Researcher: The target is a proteinase inhibitor I42 chagasin domain-containing protein from Rhodococcus.

Target sequence: MKHIATGPKDVTVGVGDTIELHLRENTSRDYCWSTSRVGEGLVLRDIRFLPSKNPLPGGTGERVFCFKARRAGTWPISLRMRKHADLVADRANMTVTVA

Starting minibinder: PTKKELRKDFLIIAKKYNKLESDLTKALDEKDDKAMAEGYVNLFDQKQFIINYVKNHPEQDDDELKTLRSFIKRAKKLIKKYLDYID

Backbone model:
Amino acid sequence: MKHIATGPKDVTVGVGDTIELHLRENTSRDYCWSTSRVGEGLVLRDIRFLPSKNPLPGGTGERVFCFKARRAGTWPISLRMRKHADLVADRANMTVTVA
Amino acid sequence: PTKKELRKDFLIIAKKYNKLESDLTKALDEKDDKAMAEGYVNLFDQKQFIINYVKNHPEQDDDELKTLRSFIKRAKKLIKKYLDYID
Repeated sequence: MKHIATGPKDVTVGVGDTIELHLRENTSRDYCWSTSRVGEGLVLRDIRFLPSKNPLPGGTGERVFCFKARRAGTWPISLRMRKHADLVADRANMTVTVA
Repeated sequence: PTKKELRKDFLIIAKKYNKLESDLTKALDEKDDKAMAEGYVNLFDQKQFIINYVKNHPEQDDDELKTLRSFIKRAKKLIKKYLDYID
């Protein structure tokens, strides 16, 4: 079963389910979302980018993180919008409860 | 960005890539499950960063772009190796 979250929010899923997390991301060349923590009951399967159909200067698209829930429990996802390891412009946190 | 700034960014990206590739390779060889999971996430994120960087910096030096594309290819292989391991 596939669960879609637009923005960080707590979700409850079953083992084997897929979670798609959509985060707004500017088309800036300098910063993008990346994971900083993924609970061990989850596995990151894919990262995609959905560009805006009408890109303006500084326009927005969506970064999509795809996780698979592989073990029951309560697992964190933490993400940072960053340029390099040291420059963070935004953060997102959510909890995935796997039943 | 200037040529000097682009070269600096390339060196930071390459240094980080090489460390992450080494870390995951070692974790896979040792079958260290915790280190493998951490290394996998870090390398996956760096691969995606490099893909985005190459797309957004067509003015980067051609040899440096070739190196970055080689990192992407190598990262994909190592990521598949981990996914096969946990399957």

All structures and outcomes here are computed predictions rather than laboratory measurements.

What does p.Pro1Ala do at the binder's N-terminus?

Modeller: The modelled interaction stays about the same. Proline only grazes target Arg29, and alanine has no lasting contact, so there seems to be little to lose. The starting design remains the template, the best design so far, on which each edit is made.

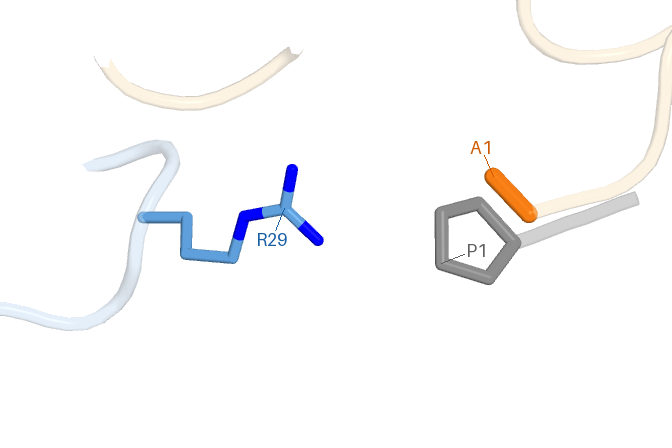
Close-up of p.Pro1Ala, with the old side chain in gray, the new one in orange and target Arg29 in blue. These views use one predicted model apiece and draw its polar contacts as dashes; a bond that most other predictions lack is treated as absent in the text.

Researcher: What about p.Phe44Ile, in helix 2?

Modeller: Predicted strength is essentially unchanged. Phenylalanine lies along a target strand, against Leu44, Arg45, Asp46 and Ile47, while isoleucine reaches only Leu44. That smaller hydrophobic contact may be enough. The template keeps Phe44.

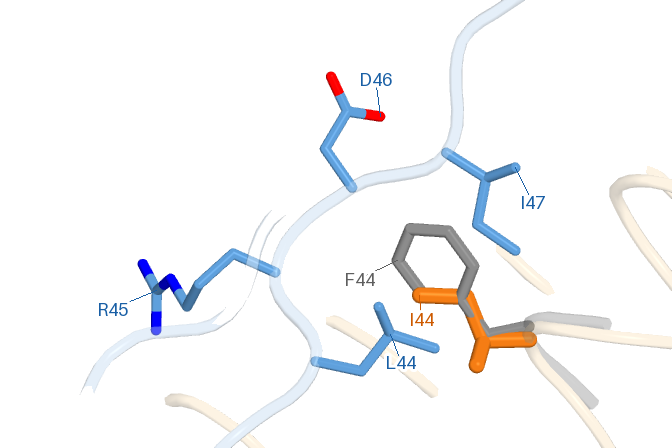
The p.Phe44Ile edit beside target Leu44, Arg45, Asp46 and Ile47.

Researcher: And p.Phe49Asp, further along that helix?

Modeller: The modelled interaction gets weaker. Phenylalanine only brushes target Cys32 and His84, yet the aspartate mutant cannot be placed reliably on the target. A short, charged group may be a poor substitute for the ring, but there are no dependable contacts to show why. Phe49 stays.

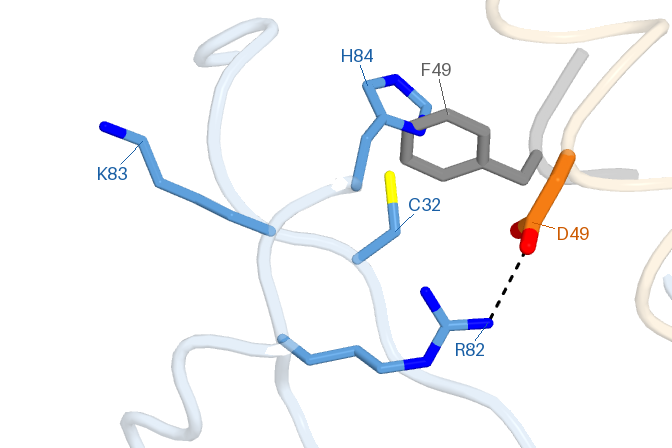
The p.Phe49Asp edit with target Cys32, Arg82, Lys83 and His84.

Researcher: How does p.Asp45Phe fare, also in helix 2?

Modeller: It comes out level with the template in the prediction. Aspartate rests against target Ser34 and hydrogen-bonds to the backbone and side chain of Thr35. Phenylalanine cannot make those bonds, and the binder sits differently, with the ring against target Cys32 and Arg63. The new packing may offset the loss, but the edit is not kept.

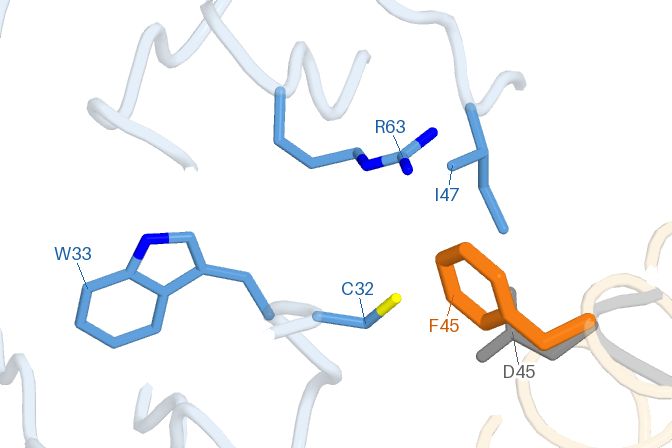
The p.Asp45Phe edit, with the old binder laid onto the new pose, near target Cys32, Trp33, Ile47 and Arg63.

Researcher: What happens with p.Phe49Asn?

Modeller: This mutant has a weaker modelled interaction and is set aside. The ring's light touch on target Cys32 and His84 again gives way to an uncertain placement. Asparagine is neutral, so charge alone is unlikely to explain the aspartate result; being short and polar may be the shared problem.

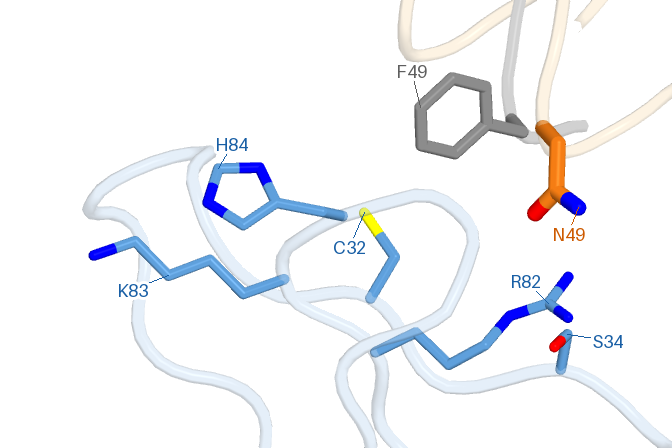
The p.Phe49Asn edit among target Cys32, Ser34, Arg82, Lys83 and His84.

Researcher: In helix 1, what does p.Lys16Glu do?

Modeller: The modelled interaction gets much stronger. Lysine holds a positive charge near target Arg82, also positive, whereas glutamate sits lightly against Arg82 and His84. Elsewhere, binder Gln46 gains a hydrogen bond to target Arg82, binder Phe49 packs against that arginine, and binder Asn52 meets target Cys32. Removing the repulsion probably lets helix 2 settle onto the target. This mutant becomes the template.

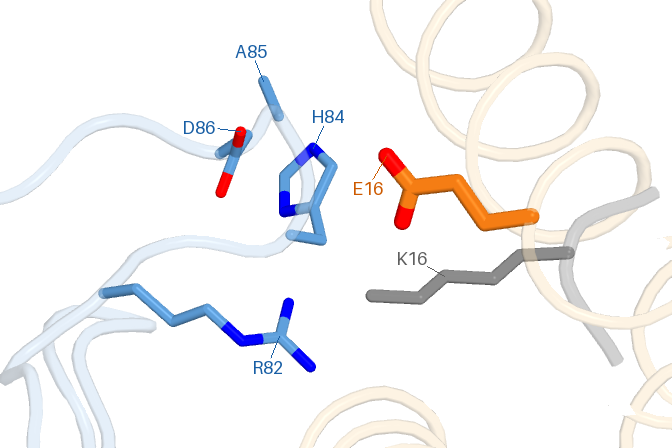
The p.Lys16Glu edit with target Arg82, His84, Ala85 and Asp86.

Researcher: And p.Asn52His, in helix 2?

Modeller: It makes the modelled interaction far stronger. Like asparagine, histidine lies against target Cys32, but it also hydrogen-bonds to the backbone of target Arg29. The ring seems suited to bridging that strand and loop. Binder Gln48 picks up a hydrogen bond to the target's Ile47 backbone, although binder Asp9 now sits near the like-charged target Asp30. His52 joins Glu16 in the template.

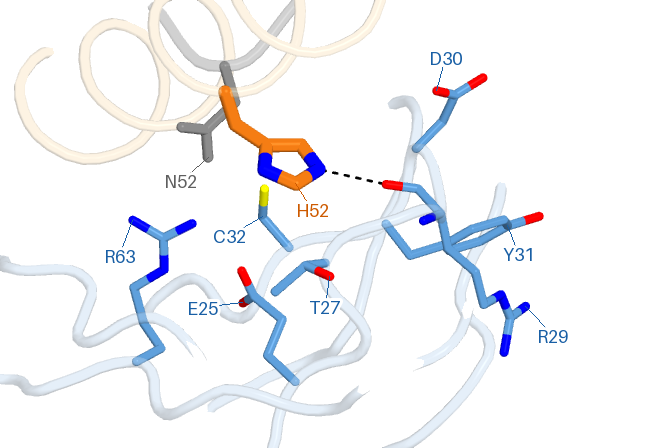
The p.Asn52His edit with nearby target residues including Thr27, Arg29, Asp30 and Cys32.

Researcher: What comes of p.Glu16Asn?

Modeller: A much weaker modelled interaction. In the current template, glutamate packs against target His84 and hydrogen-bonds to the backbone of Ala85. The shorter, neutral asparagine holds no contact, and the bonds from binder Gln46 to target Arg82 and binder Gln48 to target Ile47 disappear. Glutamate apparently does more than remove a positive charge, and it stays.

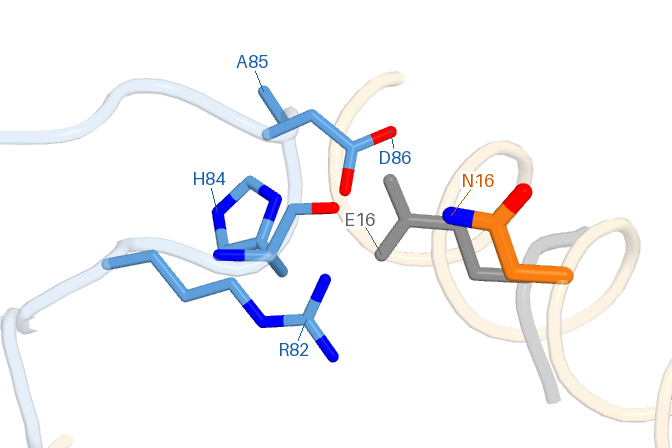
The p.Glu16Asn edit near target Arg82, His84, Ala85 and Asp86.

Researcher: How about p.Leu83Lys, in helix 3?

Modeller: The modelled interaction weakens sharply. Leucine skims target Arg45, while lysine forms a salt bridge with target Asp46. The binder shifts, however, and its His57 loses a hydrogen bond to target Asp30, even as its Asp9 escapes that residue's like charge. The shift may cost more than the salt bridge returns. Leu83 is retained.

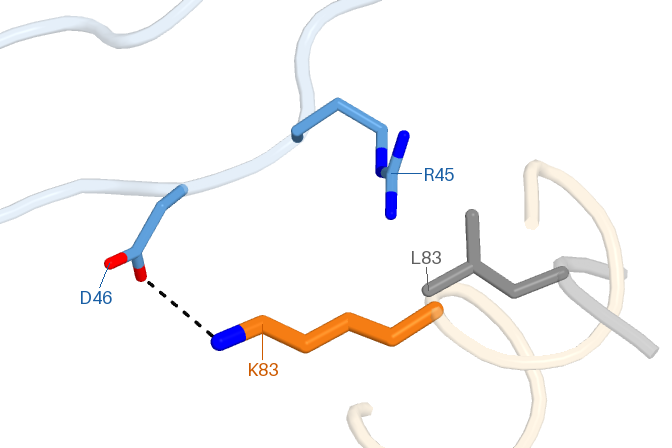
The p.Leu83Lys edit beside target Arg45 and Asp46.

Researcher: What does p.Asp9Tyr do in helix 1?

Modeller: It leaves the modelled interaction far weaker. Despite lying near target Asp30, aspartate forms a salt bridge with Lys83 and a hydrogen bond with His84. Tyrosine instead only packs along target His84, Ala85 and Asp86.

The surrounding contacts rearrange too. Binder Lys8 and Glu16 gain salt bridges to target Asp86 and Arg82, respectively, and binder Ile13 meets Ala85. Meanwhile, binder Ile12, Glu16 and Phe49 lose their respective contacts with target His84, the Ala85 backbone and Lys83. Aspartate's polar bonds probably hold the helix in a more favorable position, and the template keeps it.

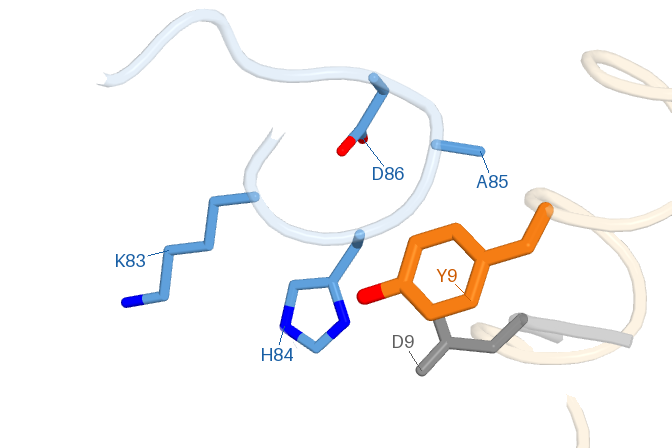
The p.Asp9Tyr edit with target Lys83, His84, Ala85 and Asp86.

Researcher: And p.Phe49Glu?

Modeller: The modelled interaction hardly changes. Phenylalanine now packs against target Cys32, Arg82 and Lys83; glutamate keeps the Cys32 contact and forms a salt bridge with Arg82. Binder Glu16 also pairs with that arginine, while binder Gln46 loses its bond to it. Glutamate's extra length may explain why it is tolerated where aspartate is not, though the templates differ too. Phe49 remains.

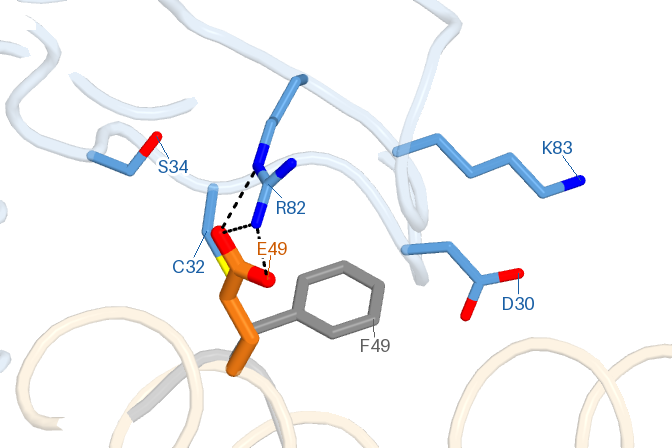
The p.Phe49Glu edit among target Asp30, Cys32, Ser34, Arg82 and Lys83.

Researcher: What is the result of p.Glu16Leu?

Modeller: The modelled interaction gets weaker, so the template is unchanged. Glutamate's packing against target His84 and its bond to the Ala85 backbone are lost, and leucine finds no stable partner. Hydrophobic bulk does not seem to replace a hydrogen-bond acceptor here.

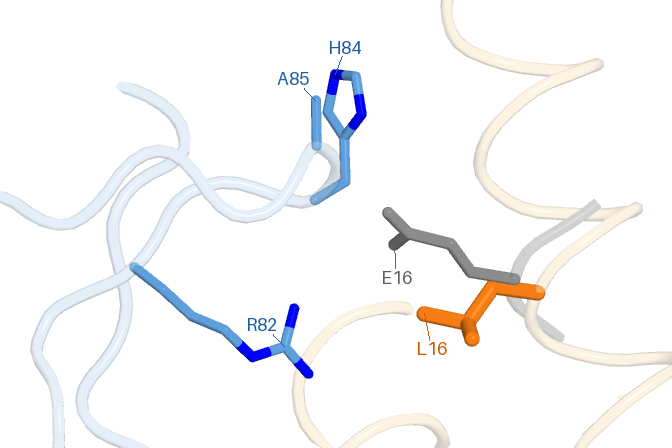
The p.Glu16Leu edit near target Arg82, His84 and Ala85.

Researcher: And p.Glu16Arg?

Modeller: That mutant's modelled interaction is much weaker. Arginine gives up the contacts with target His84 and Ala85 and puts a positive charge back beside Arg82, probably restoring the repulsion. Binder Ile86 gains packing against target Arg70, and binder Asp9 is no longer close to target Asp30, but these changes do not make up the loss. Glu16 stays.

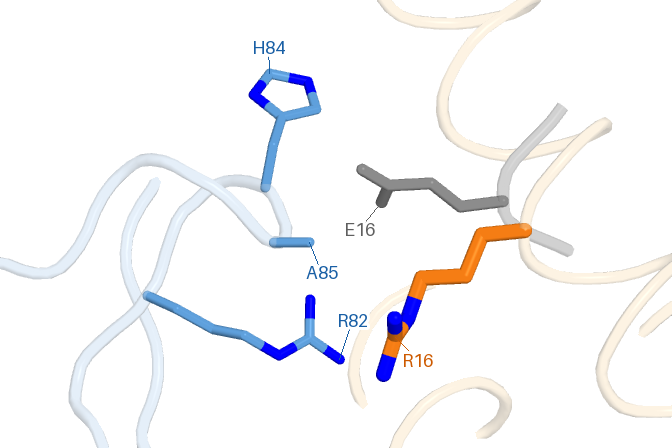
The p.Glu16Arg edit beside target Arg82, His84 and Ala85.

Researcher: How does p.Gln48Ser fare in helix 2?

Modeller: The modelled interaction gets stronger. Glutamine packs against target Ile47 and hydrogen-bonds to its backbone. Serine keeps the packing but bonds to target Arg63 instead. The small hydroxyl side chain may fit more easily against these strands, even though binder Gln46 loses its bond to target Arg82. Ser48 is carried into the template.

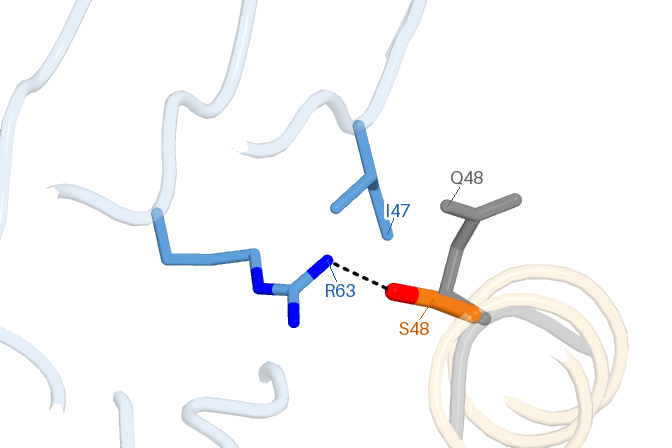
The p.Gln48Ser edit with target Ile47 and Arg63.

Researcher: What about p.Asp62Lys, in helix 3?

Modeller: No real difference is predicted. Neither side chain has a persistent contact with the target, which probably explains why reversing the charge matters so little. The template keeps Asp62.

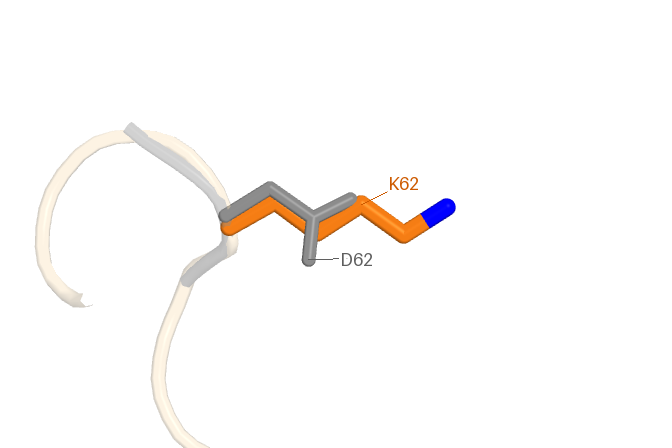
The p.Asp62Lys edit, with no target residue close enough to draw.

Researcher: What does p.Asp45Asn do?

Modeller: The modelled interaction holds steady. Asparagine preserves aspartate's contact with target Ser34 and its hydrogen bonds to Thr35, suggesting that the charge is dispensable. Packing against Thr35 drops away, as does that of binder Glu16 against target His84 and binder Val41 against target Leu44. The edit is not carried forward.

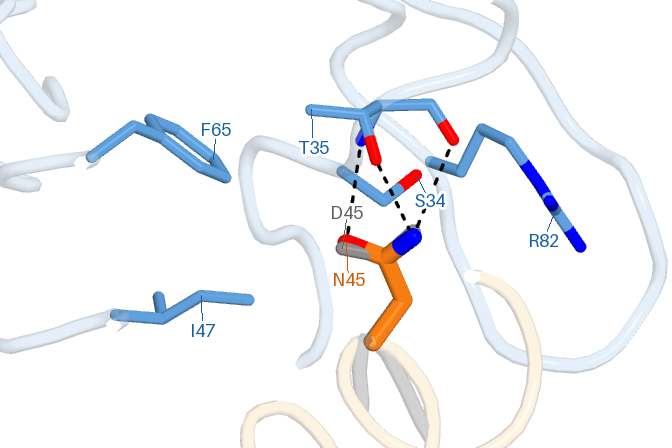
The p.Asp45Asn edit among target Ser34, Thr35, Ile47, Phe65 and Arg82.

Researcher: And p.Phe49Tyr?

Modeller: Its predicted strength roughly matches the template's. Phenylalanine here lies against target Cys32, Lys83 and His84; tyrosine keeps Cys32 and hydrogen-bonds to the backbone of Asp30. Binder His52 gains a bond to target Arg63 as binder Ser48 loses its own. Binder Val41 also leaves target Leu44, and binder Asn56 releases the target's Thr27 backbone. Gains and losses appear to cancel, and Phe49 stays.

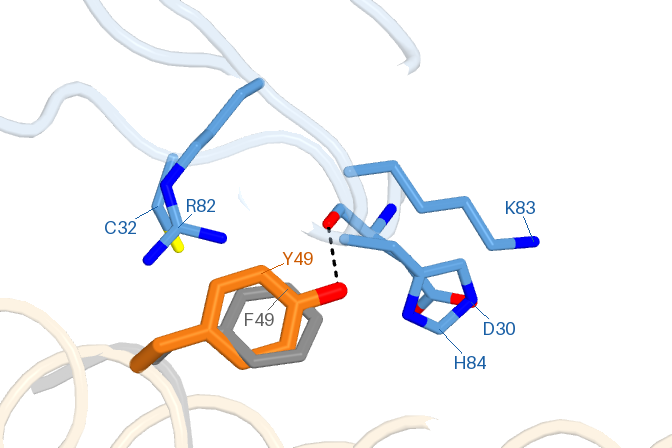
The p.Phe49Tyr edit with target Asp30, Cys32, Arg82, Lys83 and His84.

Researcher: What happens with p.Asp45Ser?

Modeller: The modelled interaction is about as strong as before. Serine loses aspartate's packing against target Thr35 but still touches Ser34 and bonds to Thr35's backbone and side chain, so a hydroxyl seems sufficient. Binder Glu16 gains a salt bridge with target Arg82, and binder His52 meets target Asp30, without a net benefit. Asp45 remains.

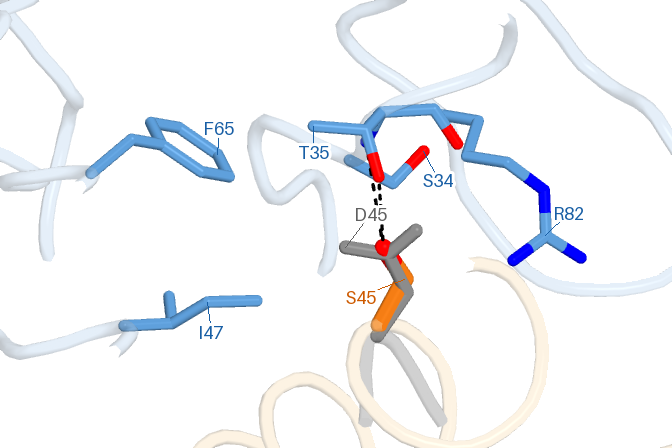
The p.Asp45Ser edit near target Ser34, Thr35, Ile47, Phe65 and Arg82.

Researcher: Which design ranks highest overall?

Modeller: The template carrying p.Lys16Glu/p.Gln48Ser/p.Asn52His, whose modelled interaction is far stronger than the starting design's and whose interface is predicted with confidence.

Final sequence: PTKKELRKDFLIIAKEYNKLESDLTKALDEKDDKAMAEGYVNLFDQKSFIIHYVKNHPEQDDDELKTLRSFIKRAKKLIKKYLDYID

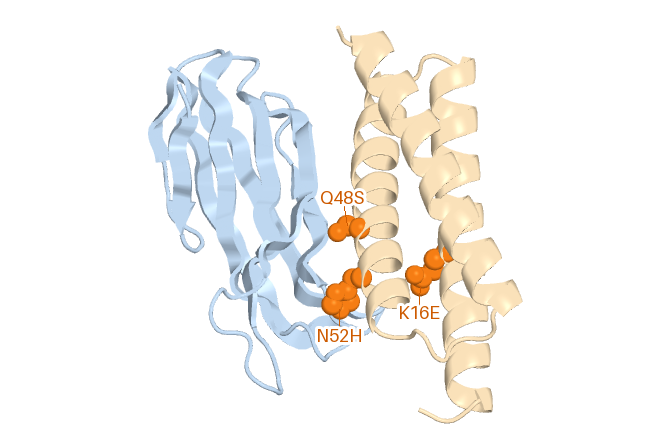
The whole final complex, with the target in pale blue, the binder in pale orange and the side chains changed by p.Lys16Glu/p.Gln48Ser/p.Asn52His as orange spheres.

Researcher: What does this target want from a binder?

Modeller: The predictions favor acidic side chains on helix 1, facing the target's Arg82 to Ala85 stretch: Asp9 to pair with Lys83 and His84, and Glu16 to reach the Ala85 backbone. Between them, binder Ile12 and Ile13 pack against target His84.

On helix 2, they favor histidine at 52, bridging target Cys32 and the Arg29 backbone, and serine at 48, bonding to target Arg63. Binder Tyr40, Val41 and Phe44 supply hydrophobic packing around target Leu44, with isoleucine tolerated in place of the phenylalanine. Binder Tyr53, Asn56 and His57 hold the target's Thr27 to Asp30 loop. Position 45 accepts several small hydrogen-bonding partners for target Thr35, or phenylalanine in a different pose. Position 49 seems to need enough length to reach target Cys32, as phenylalanine, tyrosine and glutamate do.

The predictions disfavor replacing Glu16, particularly with a positive residue or asparagine, as well as tyrosine at 9 and, at least in the starting design, short polar residues at 49. They also disfavor lysine at binder position 83, where a new salt bridge comes with a shifted pose and a much weaker modelled interaction.